# Mutating a minibinder against Gifsy-1 prophage VtaK

The target is Gifsy-1 prophage VtaK: MALVHSHPGGQPYLSDVDRRLQVQSDLPWWLVCAGQVHKFRCVPHLTGRQFKHGVFDCYTLFRDAYHLAGIDMPDFHRDDDWWRHGDNLYLDNLETTGFYRVSAASAQPGDVLICCFGSSVPNHAAIYCGDGELLHHIPEQLSKRERYTDKWQRRTHSIWRHRAWREFAFTGICNDFAAASACR

The starting minibinder is: QRIRRRPRPIFVLDPQGRIERVPGWLEVDDDNRVRIIYRYRGRTRVISFRVPVPPDEPRALLIKLN

Modelled complex:
Amino acid sequence: MALVHSHPGGQPYLSDVDRRLQVQSDLPWWLVCAGQVHKFRCVPHLTGRQFKHGVFDCYTLFRDAYHLAGIDMPDFHRDDDWWRHGDNLYLDNLETTGFYRVSAASAQPGDVLICCFGSSVPNHAAIYCGDGELLHHIPEQLSKRERYTDKWQRRTHSIWRHRAWREFAFTGICNDFAAASACR
Amino acid sequence: QRIRRRPRPIFVLDPQGRIERVPGWLEVDDDNRVRIIYRYRGRTRVISFRVPVPPDEPRALLIKLN
Repeated sequence: MALVHSHPGGQPYLSDVDRRLQVQSDLPWWLVCAGQVHKFRCVPHLTGRQFKHGVFDCYTLFRDAYHLAGIDMPDFHRDDDWWRHGDNLYLDNLETTGFYRVSAASAQPGDVLICCFGSSVPNHAAIYCGDGELLHHIPEQLSKRERYTDKWQRRTHSIWRHRAWREFAFTGICNDFAAASACR
Repeated sequence: QRIRRRPRPIFVLDPQGRIERVPGWLEVDDDNRVRIIYRYRGRTRVISFRVPVPPDEPRALLIKLN
């Protein structure tokens, strides 16, 4: 079953009410907007996820956030362990996935922060949210938004933007933050 | 141009959260245009869109009213 929802004259992103109702429904939603359909899998809220290797990790968070922003990240491998092997797999795959590098001075909401934790090899990905915040999921923590502190900035290897990133695409992510905050 | 009628269970979800099964079907043409055609409160209603080429036709549709 899929839920069909129309946004006449609206943006092709789920609202905060839509996201709350989608999570409650546990259904894929088909958003019809300007003669096109935008299909949203029922992903969990982006904040408050319990970390589970290969199920809810930094890559799953990244992919689900981008899905809500209208960009489907290809599932280019069946297991999520390419970043667990200590390779440069983030750097080797970002360009083929549609990303290009940007300067820190030009960072905007939706840009991906590729980070190093305890290694010179990048091993983590987080999403810049603007206003000095980032969205991340590291082991033994709930997924969360956090201040983009000097500690995070020193660990940031590179910043990347998707070629298909549209004006207002971060709206889908922000709306999920709002939906999650309303669910207590 | 070929239009194919595809029967599917269609339901309407009203703003009060009530769900009602309604008469309707999908029409799909050779250009990947989909029309959801359903009858609700004495009117024939149509939702029209293009699909990017999916094999993911759902078994049932739930039309959310605004």

Every structure and every effect on binding described here is computed rather than measured.

## Round 1: R50T and A60S

Together, R50T and A60S make predicted binding stronger. Both positions lie in binder strands that pair with the target's backbone, 50 with Gly35 and 60 with Ala2, and those hydrogen bonds survive. Ser60 gives up alanine's packing against target Met1, so the contacts don't explain the gain, and I can't credit either mutation alone. The double mutant becomes the incumbent.

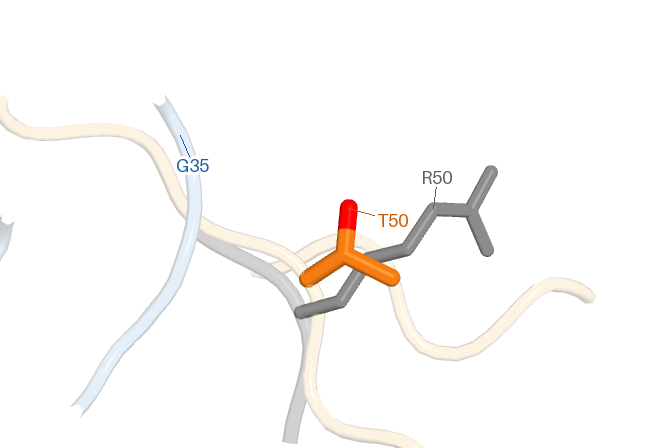
R50T beside target Gly35, with the old side chain in gray, the new one in orange and the target in blue. The close-ups each come from a single predicted structure, whose polar contacts are dashed; some don't hold up in repeat predictions, and the text doesn't count them.

## Round 2: P9I and P52E

If I had to sum up the prediction for P9I with P52E in a word, it'd be better. Neither strand position 9 nor loop position 52 holds a steady contact with the target, before or after. Elsewhere, though, binder Pro55 now rests on target Trp30, and binder Pro58 and Ser60 on target Met1. Removing the prolines may let the binder's backbone settle more closely against the target. Both mutations carry forward.

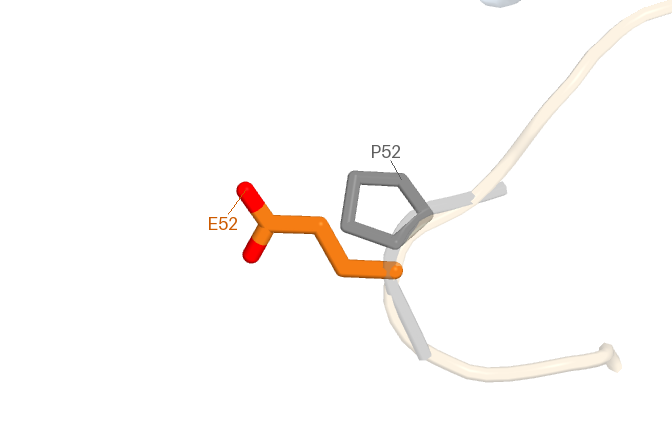
P52E, with no target residue near enough to be drawn.

## Round 3: L62F

For the L62F variant, predicted affinity declines sharply. Binder Leu62 sits in the strand paired with the target's N-terminal strand, hydrogen-bonding to the backbone of Ala2 and Val4 and packing against Met1 and Leu3. Phenylalanine keeps all of this and reaches target Leu27 too. However, binder Phe11, Pro55 and Pro58 lose their packing on target Met1, Trp30 and Ala2, respectively. I suspect the larger ring fits only by unsettling the surrounding interface. Leu62 stays.

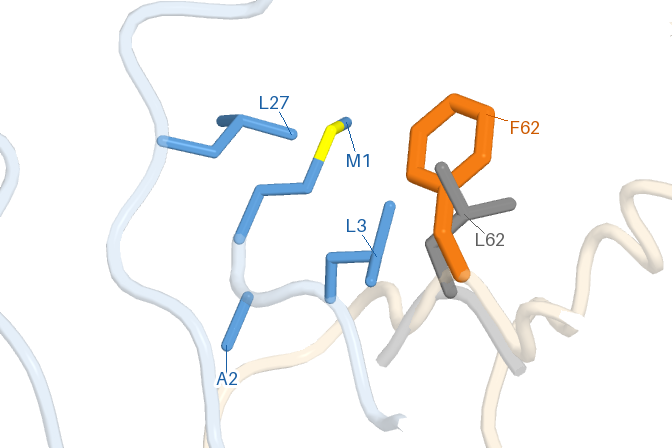
L62F among target Met1, Ala2, Leu3 and Leu27.

## Round 4: W25F and K64L

If W25F and K64L are applied to the binder, binding is expected to go down steeply. Binder Trp25 is a strand residue with no steady target contact, whereas Lys64 lies against target Leu3, His5 and Trp29 and pairs with the backbone of Val4. The variant can't be placed reliably on the target, so there are no new contacts to read. Position 64 is the likelier culprit, though W25F could affect the fold. Neither is kept.

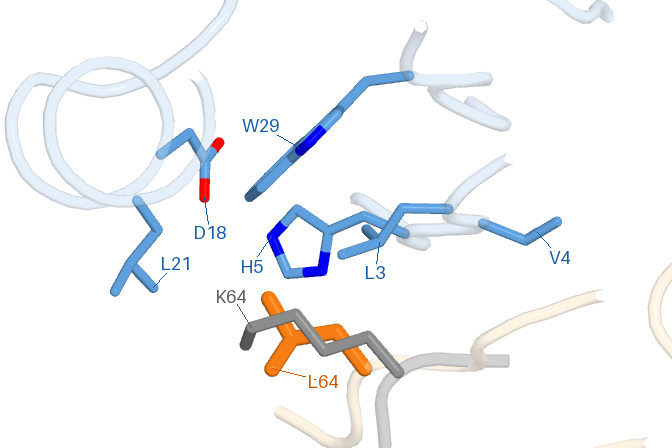
K64L with target Leu3, Val4, His5 and Trp29.

## Round 5: K64V

K64V makes modelled binding much weaker. Again no dependable bound structure emerges, and this time the loss belongs to position 64 alone. Valine generally suits a strand, but it is probably too short to cover target Leu3, His5 and Trp29 as lysine's methylene chain does, and it lacks the charge. The incumbent keeps Lys64.

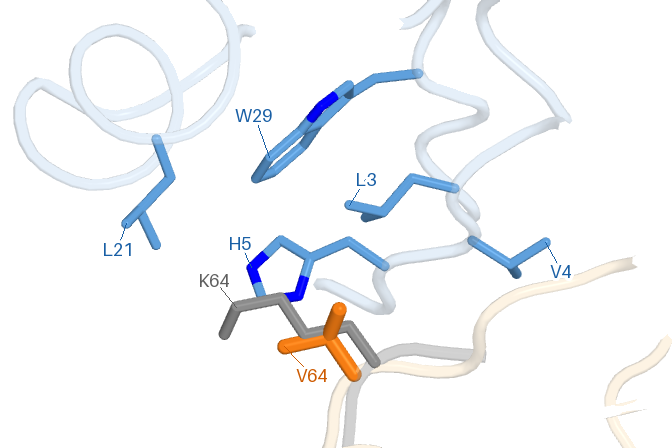
K64V with target Leu3, Val4, His5, Leu21 and Trp29.

## Round 6: I47D

In a word, the prediction for I47D is worse, and by a wide margin. Binder Ile47 projects from its strand onto target Val4 and Val32, while aspartate only grazes target His5. The binder shifts, and although its Leu62 picks up target Trp29, its Phe49 comes off Trp30, Gln36 and Val37. The cost of burying a carboxylate against two valines would plausibly drive that move. The mutation is dropped.

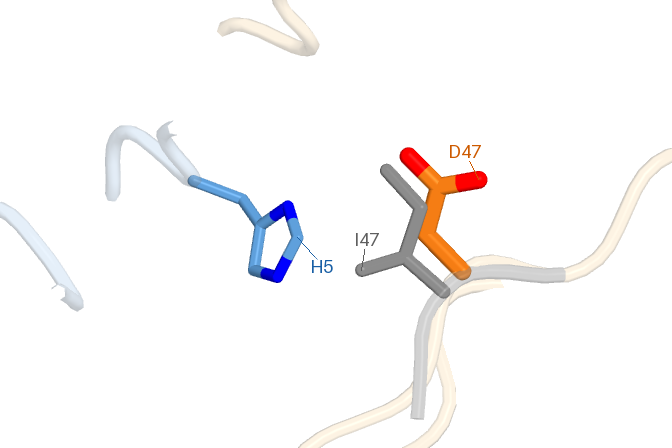
I47D near target His5, with the old binder laid onto the new pose.

## Round 7: F11L and K64R

For the variant with F11L and K64R, computed affinity declines. Binder Leu11 still packs from its strand against target Met1, as phenylalanine does. Arg64 retains lysine's contacts and adds a hydrogen bond to target His5 and a salt bridge with target Asp18. These contacts don't account for the decline, and either mutation could be responsible. Extra polar interactions evidently don't guarantee a better design, and the incumbent stands.

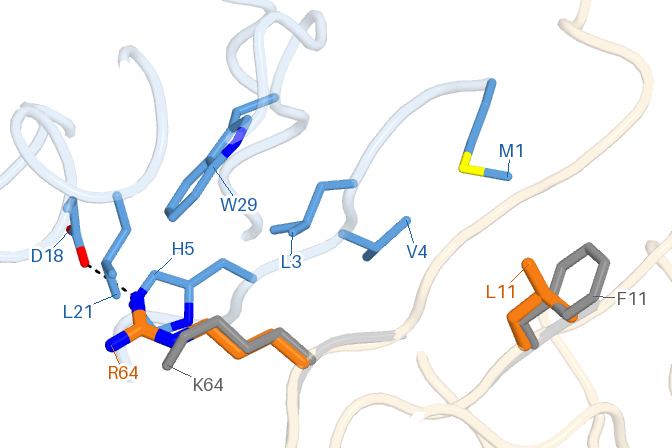
K64R and F11L with target Met1, Leu3, His5, Asp18 and Trp29.

## Round 8: E57D and P58T

With E57D and P58T in the binder, binding is predicted to fall a long way. In this loop, Glu57 only brushes target Trp30, but Pro58 nestles against Met1, Ala2 and Trp30. Asp57 has no steady contact, Thr58 merely skims target Ala2 and Trp30, and binder Ile63 loses its packing on target Val4. Proline's ring probably supplies both a nonpolar surface and a fixed loop shape, although the pair doesn't isolate it. Both mutations are discarded.

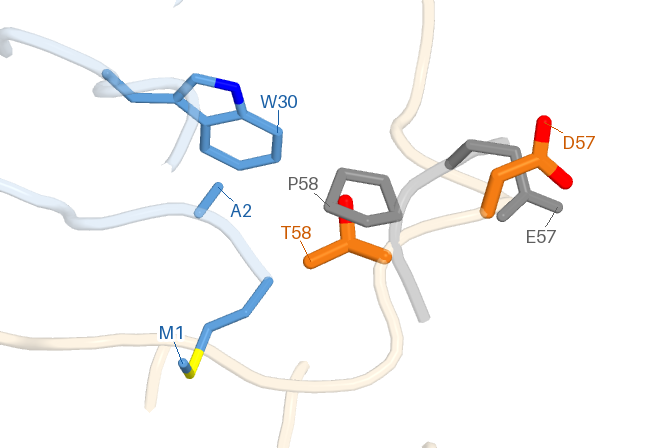
P58T and E57D beside target Met1, Ala2 and Trp30.

## Round 9: I36Q and E57Q

I36Q and E57Q make predicted binding far weaker. In the incumbent, strand residue Ile36 packs against target Val4, while Glu57 sits at the edge of target Trp30. The variant yields no trustworthy pose. My guess is that a polar amide suits the Val4 patch poorly, but the lost charge at 57 may contribute. The incumbent is unchanged.

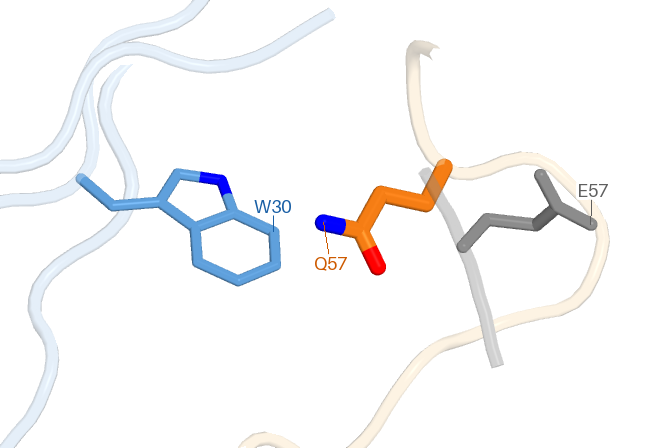
E57Q next to target Trp30.

## Round 10: L62I and K64L

Summed up briefly, L62I with K64L is predicted to be much worse. Both new residues keep the old packing partners and strand pairing, and Leu64 adds a backbone hydrogen bond to target His5. The losses lie elsewhere: binder Phe11 and Pro58 leave target Met1, and Pro55 leaves target Trp30. That resembles L62F and suggests that side-chain shape along this strand governs how the rest of the binder sits. Neither mutation carries forward.

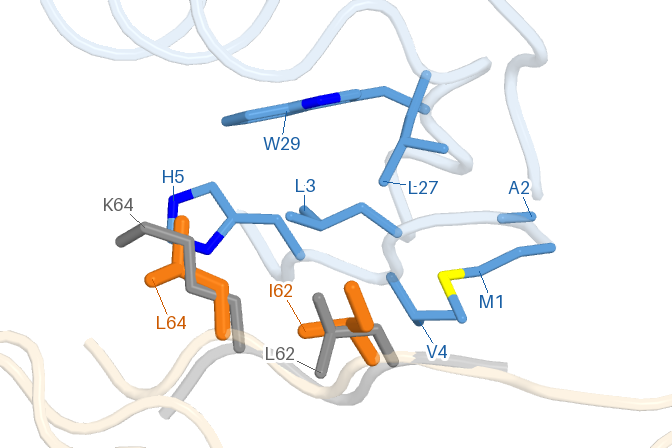
K64L and L62I with target Met1, Leu3, His5, Leu27 and Trp29.

## Round 11: L13F and P55A

For the L13F and P55A variant, modelled affinity declines. Binder strand residue Leu13 lightly touches target Leu3, and phenylalanine there makes no steady contact. In the loop, Ala55 trades proline's packing on target Trp30 for a glancing contact with Lys39, and binder Pro58 loses its packing on target Ala2. Thinner cover over Trp30 may be part of the cost, but I can't separate the two mutations. Both are set aside.

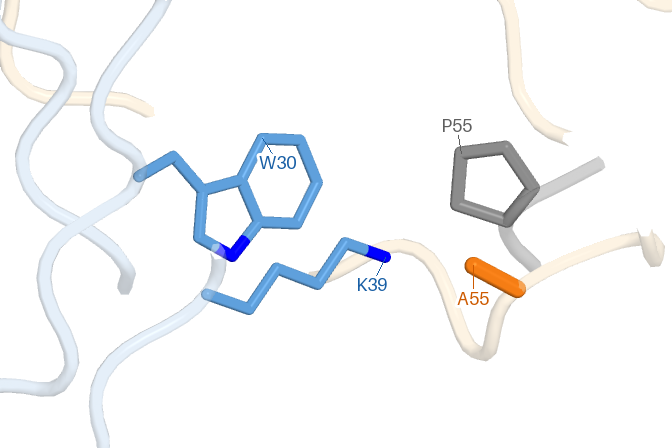
P55A with target Trp30 and Lys39.

## Round 12: K64E and N66G

If the binder takes K64E and N66G, binding is expected to drop heavily. Glu64 keeps the backbone bond to target Val4 and hydrogen-bonds to His5, but lysine's packing on Leu3, His5 and Trp29 is gone. At the binder's C-terminus, Gly66 loses asparagine's faint contacts with target His5, Ser6 and Pro8. A shorter, acidic side chain at 64 probably covers this patch poorly, and target Asp18 may repel it. The incumbent stays.

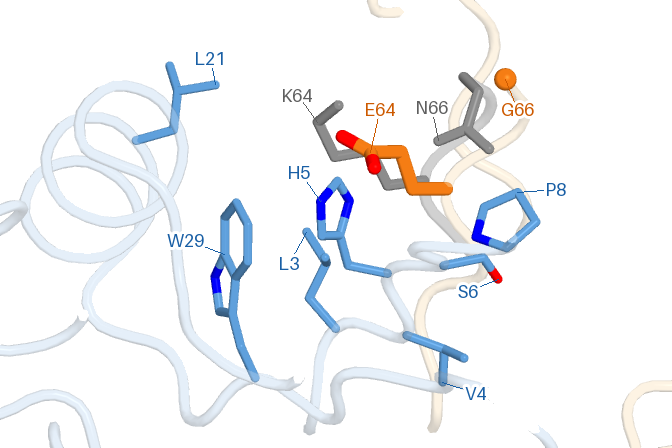
K64E and N66G with target Leu3, His5, Ser6, Pro8 and Trp29.

## Round 13: F49R and N66Q

F49R and N66Q make computed binding much weaker. From its strand, binder Phe49 packs against target Trp30, Val32, Gln36 and Val37, whereas Asn66 is peripheral. No convincing complex is predicted for the variant. Putting a charge in place of an aromatic ring at a largely nonpolar site seems the more probable cause. Neither mutation is retained.

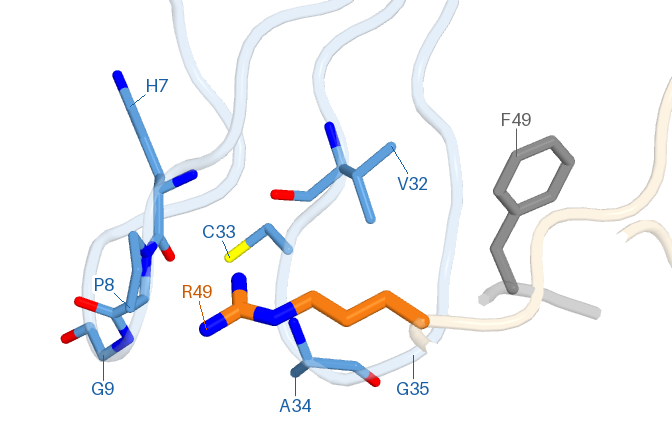
F49R laid onto the incumbent's pose, near target His7, Pro8, Val32 and Gly35.

## Round 14: L13I and F49M

My one-word summary of the prediction for L13I with F49M is worse, and greatly so. Binder Leu13 hardly reaches target Leu3, while Phe49 covers the patch around target Trp30 and Val32. The variant's placement is too uncertain to give contacts. Methionine is nonpolar but flexible, so the site may need a broad, rigid ring, though L13I could share the blame. The incumbent holds.

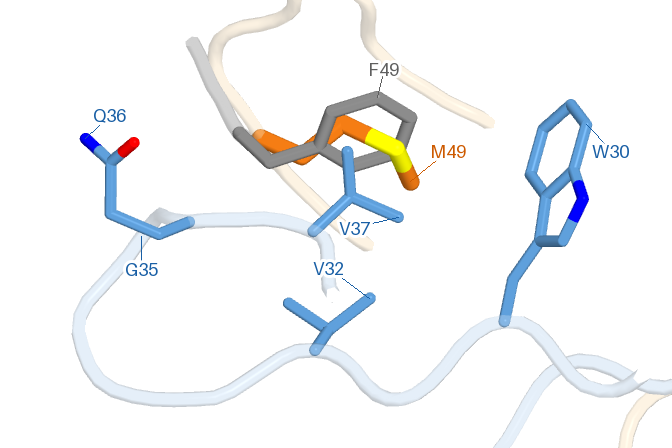
F49M with target Trp30, Val32, Gly35, Gln36 and Val37.

## Round 15: V51G

For the V51G variant, predicted affinity improves. This binder loop position only grazes target Val37, as valine or as glycine, but its neighbors change. Glu52 gains a backbone hydrogen bond to target Lys39 and Val53 settles on target Trp30, while Pro55 comes off that tryptophan and Ser60 leaves target Met1. Glycine's backbone freedom probably lets the loop take a more favorable path. V51G joins the incumbent.

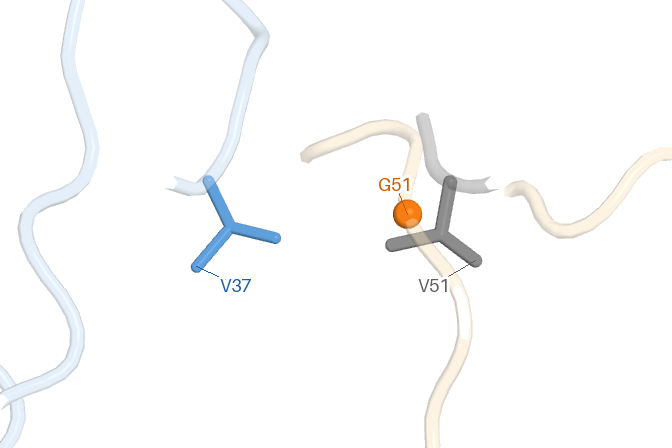
V51G beside target Val37.

## Round 16: N66L

If N66L is applied to the binder, binding is expected to stay about flat. The terminal asparagine skims target His5, Ser6 and Pro8, and leucine skims only His5. With so little contact either way, the side chain seems to matter little here. The incumbent keeps Asn66.

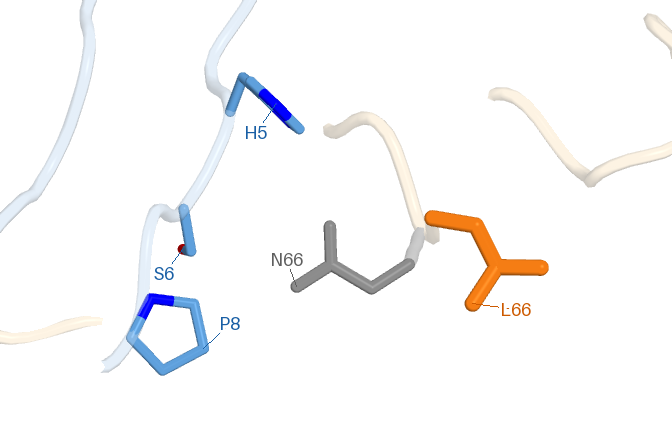
N66L near target His5, Ser6 and Pro8.

## Round 17: L13W and L61N

L13W and L61N make predicted binding far weaker. Binder Trp13 replaces a marginal contact on target Leu3 with packing against Leu21, Ser25 and Trp29. In the binder's pairing strand, however, Asn61 gives up leucine's hold on target Val4 and Trp30 and just brushes Met1. The binder shifts, and its Phe11, Ile36 and Phe49 lose target Met1, Val4 and Trp30, respectively. Either the added bulk or the lost nonpolar anchor could displace it. Neither mutation is kept.

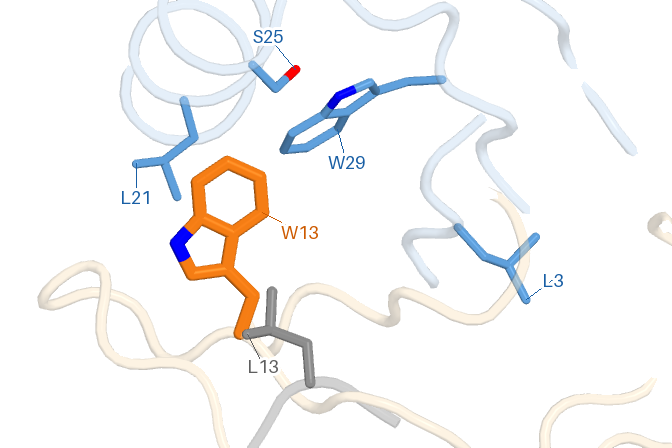
L13W with target Leu3, Leu21, Ser25 and Trp29.

## The final design: P9I, R50T, V51G, P52E and A60S

The best design is the incumbent from round 15, with a confidently modelled interface and far better predicted binding than the start.

Its sequence is: QRIRRRPRIIFVLDPQGRIERVPGWLEVDDDNRVRIIYRYRGRTRVISFTGEVPPDEPRSLLIKLN

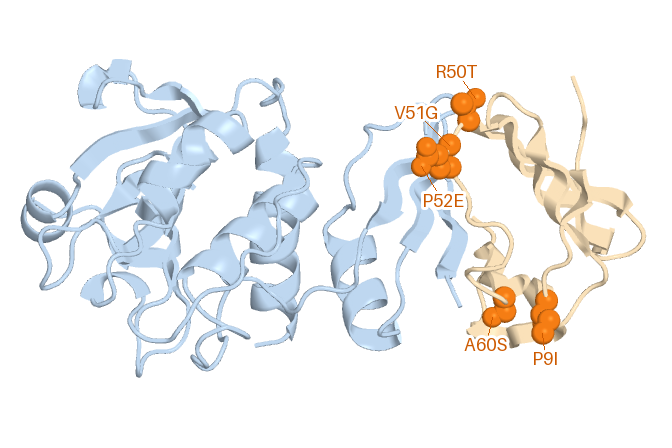
The final complex, with the target in pale blue, the binder in pale orange and the side chains that differ from the start as orange spheres.

## What VtaK wants from a binder

The predictions favor backbone pairing supported by closely fitted nonpolar side chains. Binder positions 60, 62 and 64 pair with target Ala2 and Val4, and position 50 with target Gly35. The target's Val4, Trp30 and Val32 patch is covered by the binder's aliphatic Ile36, Ile47, Leu61 and Ile63 and its aromatic Phe49. Around target Met1, the favored binder residues are Phe11, Pro58 and Leu62. At 64, the long chain of lysine lies across target Leu3, His5 and Trp29, and every variant replacing it fares worse, though only valine is tested alone.

The predictions argue against polar or charged residues on the nonpolar patch, an aromatic ring at 62, and replacing Phe49 or Pro58, with the caveat that much of this evidence comes from paired mutations. They favor leaving these anchors intact and adjusting the residues around them, especially with a glycine at 51, which appears to let the binder's loop settle against target Trp30 and Lys39.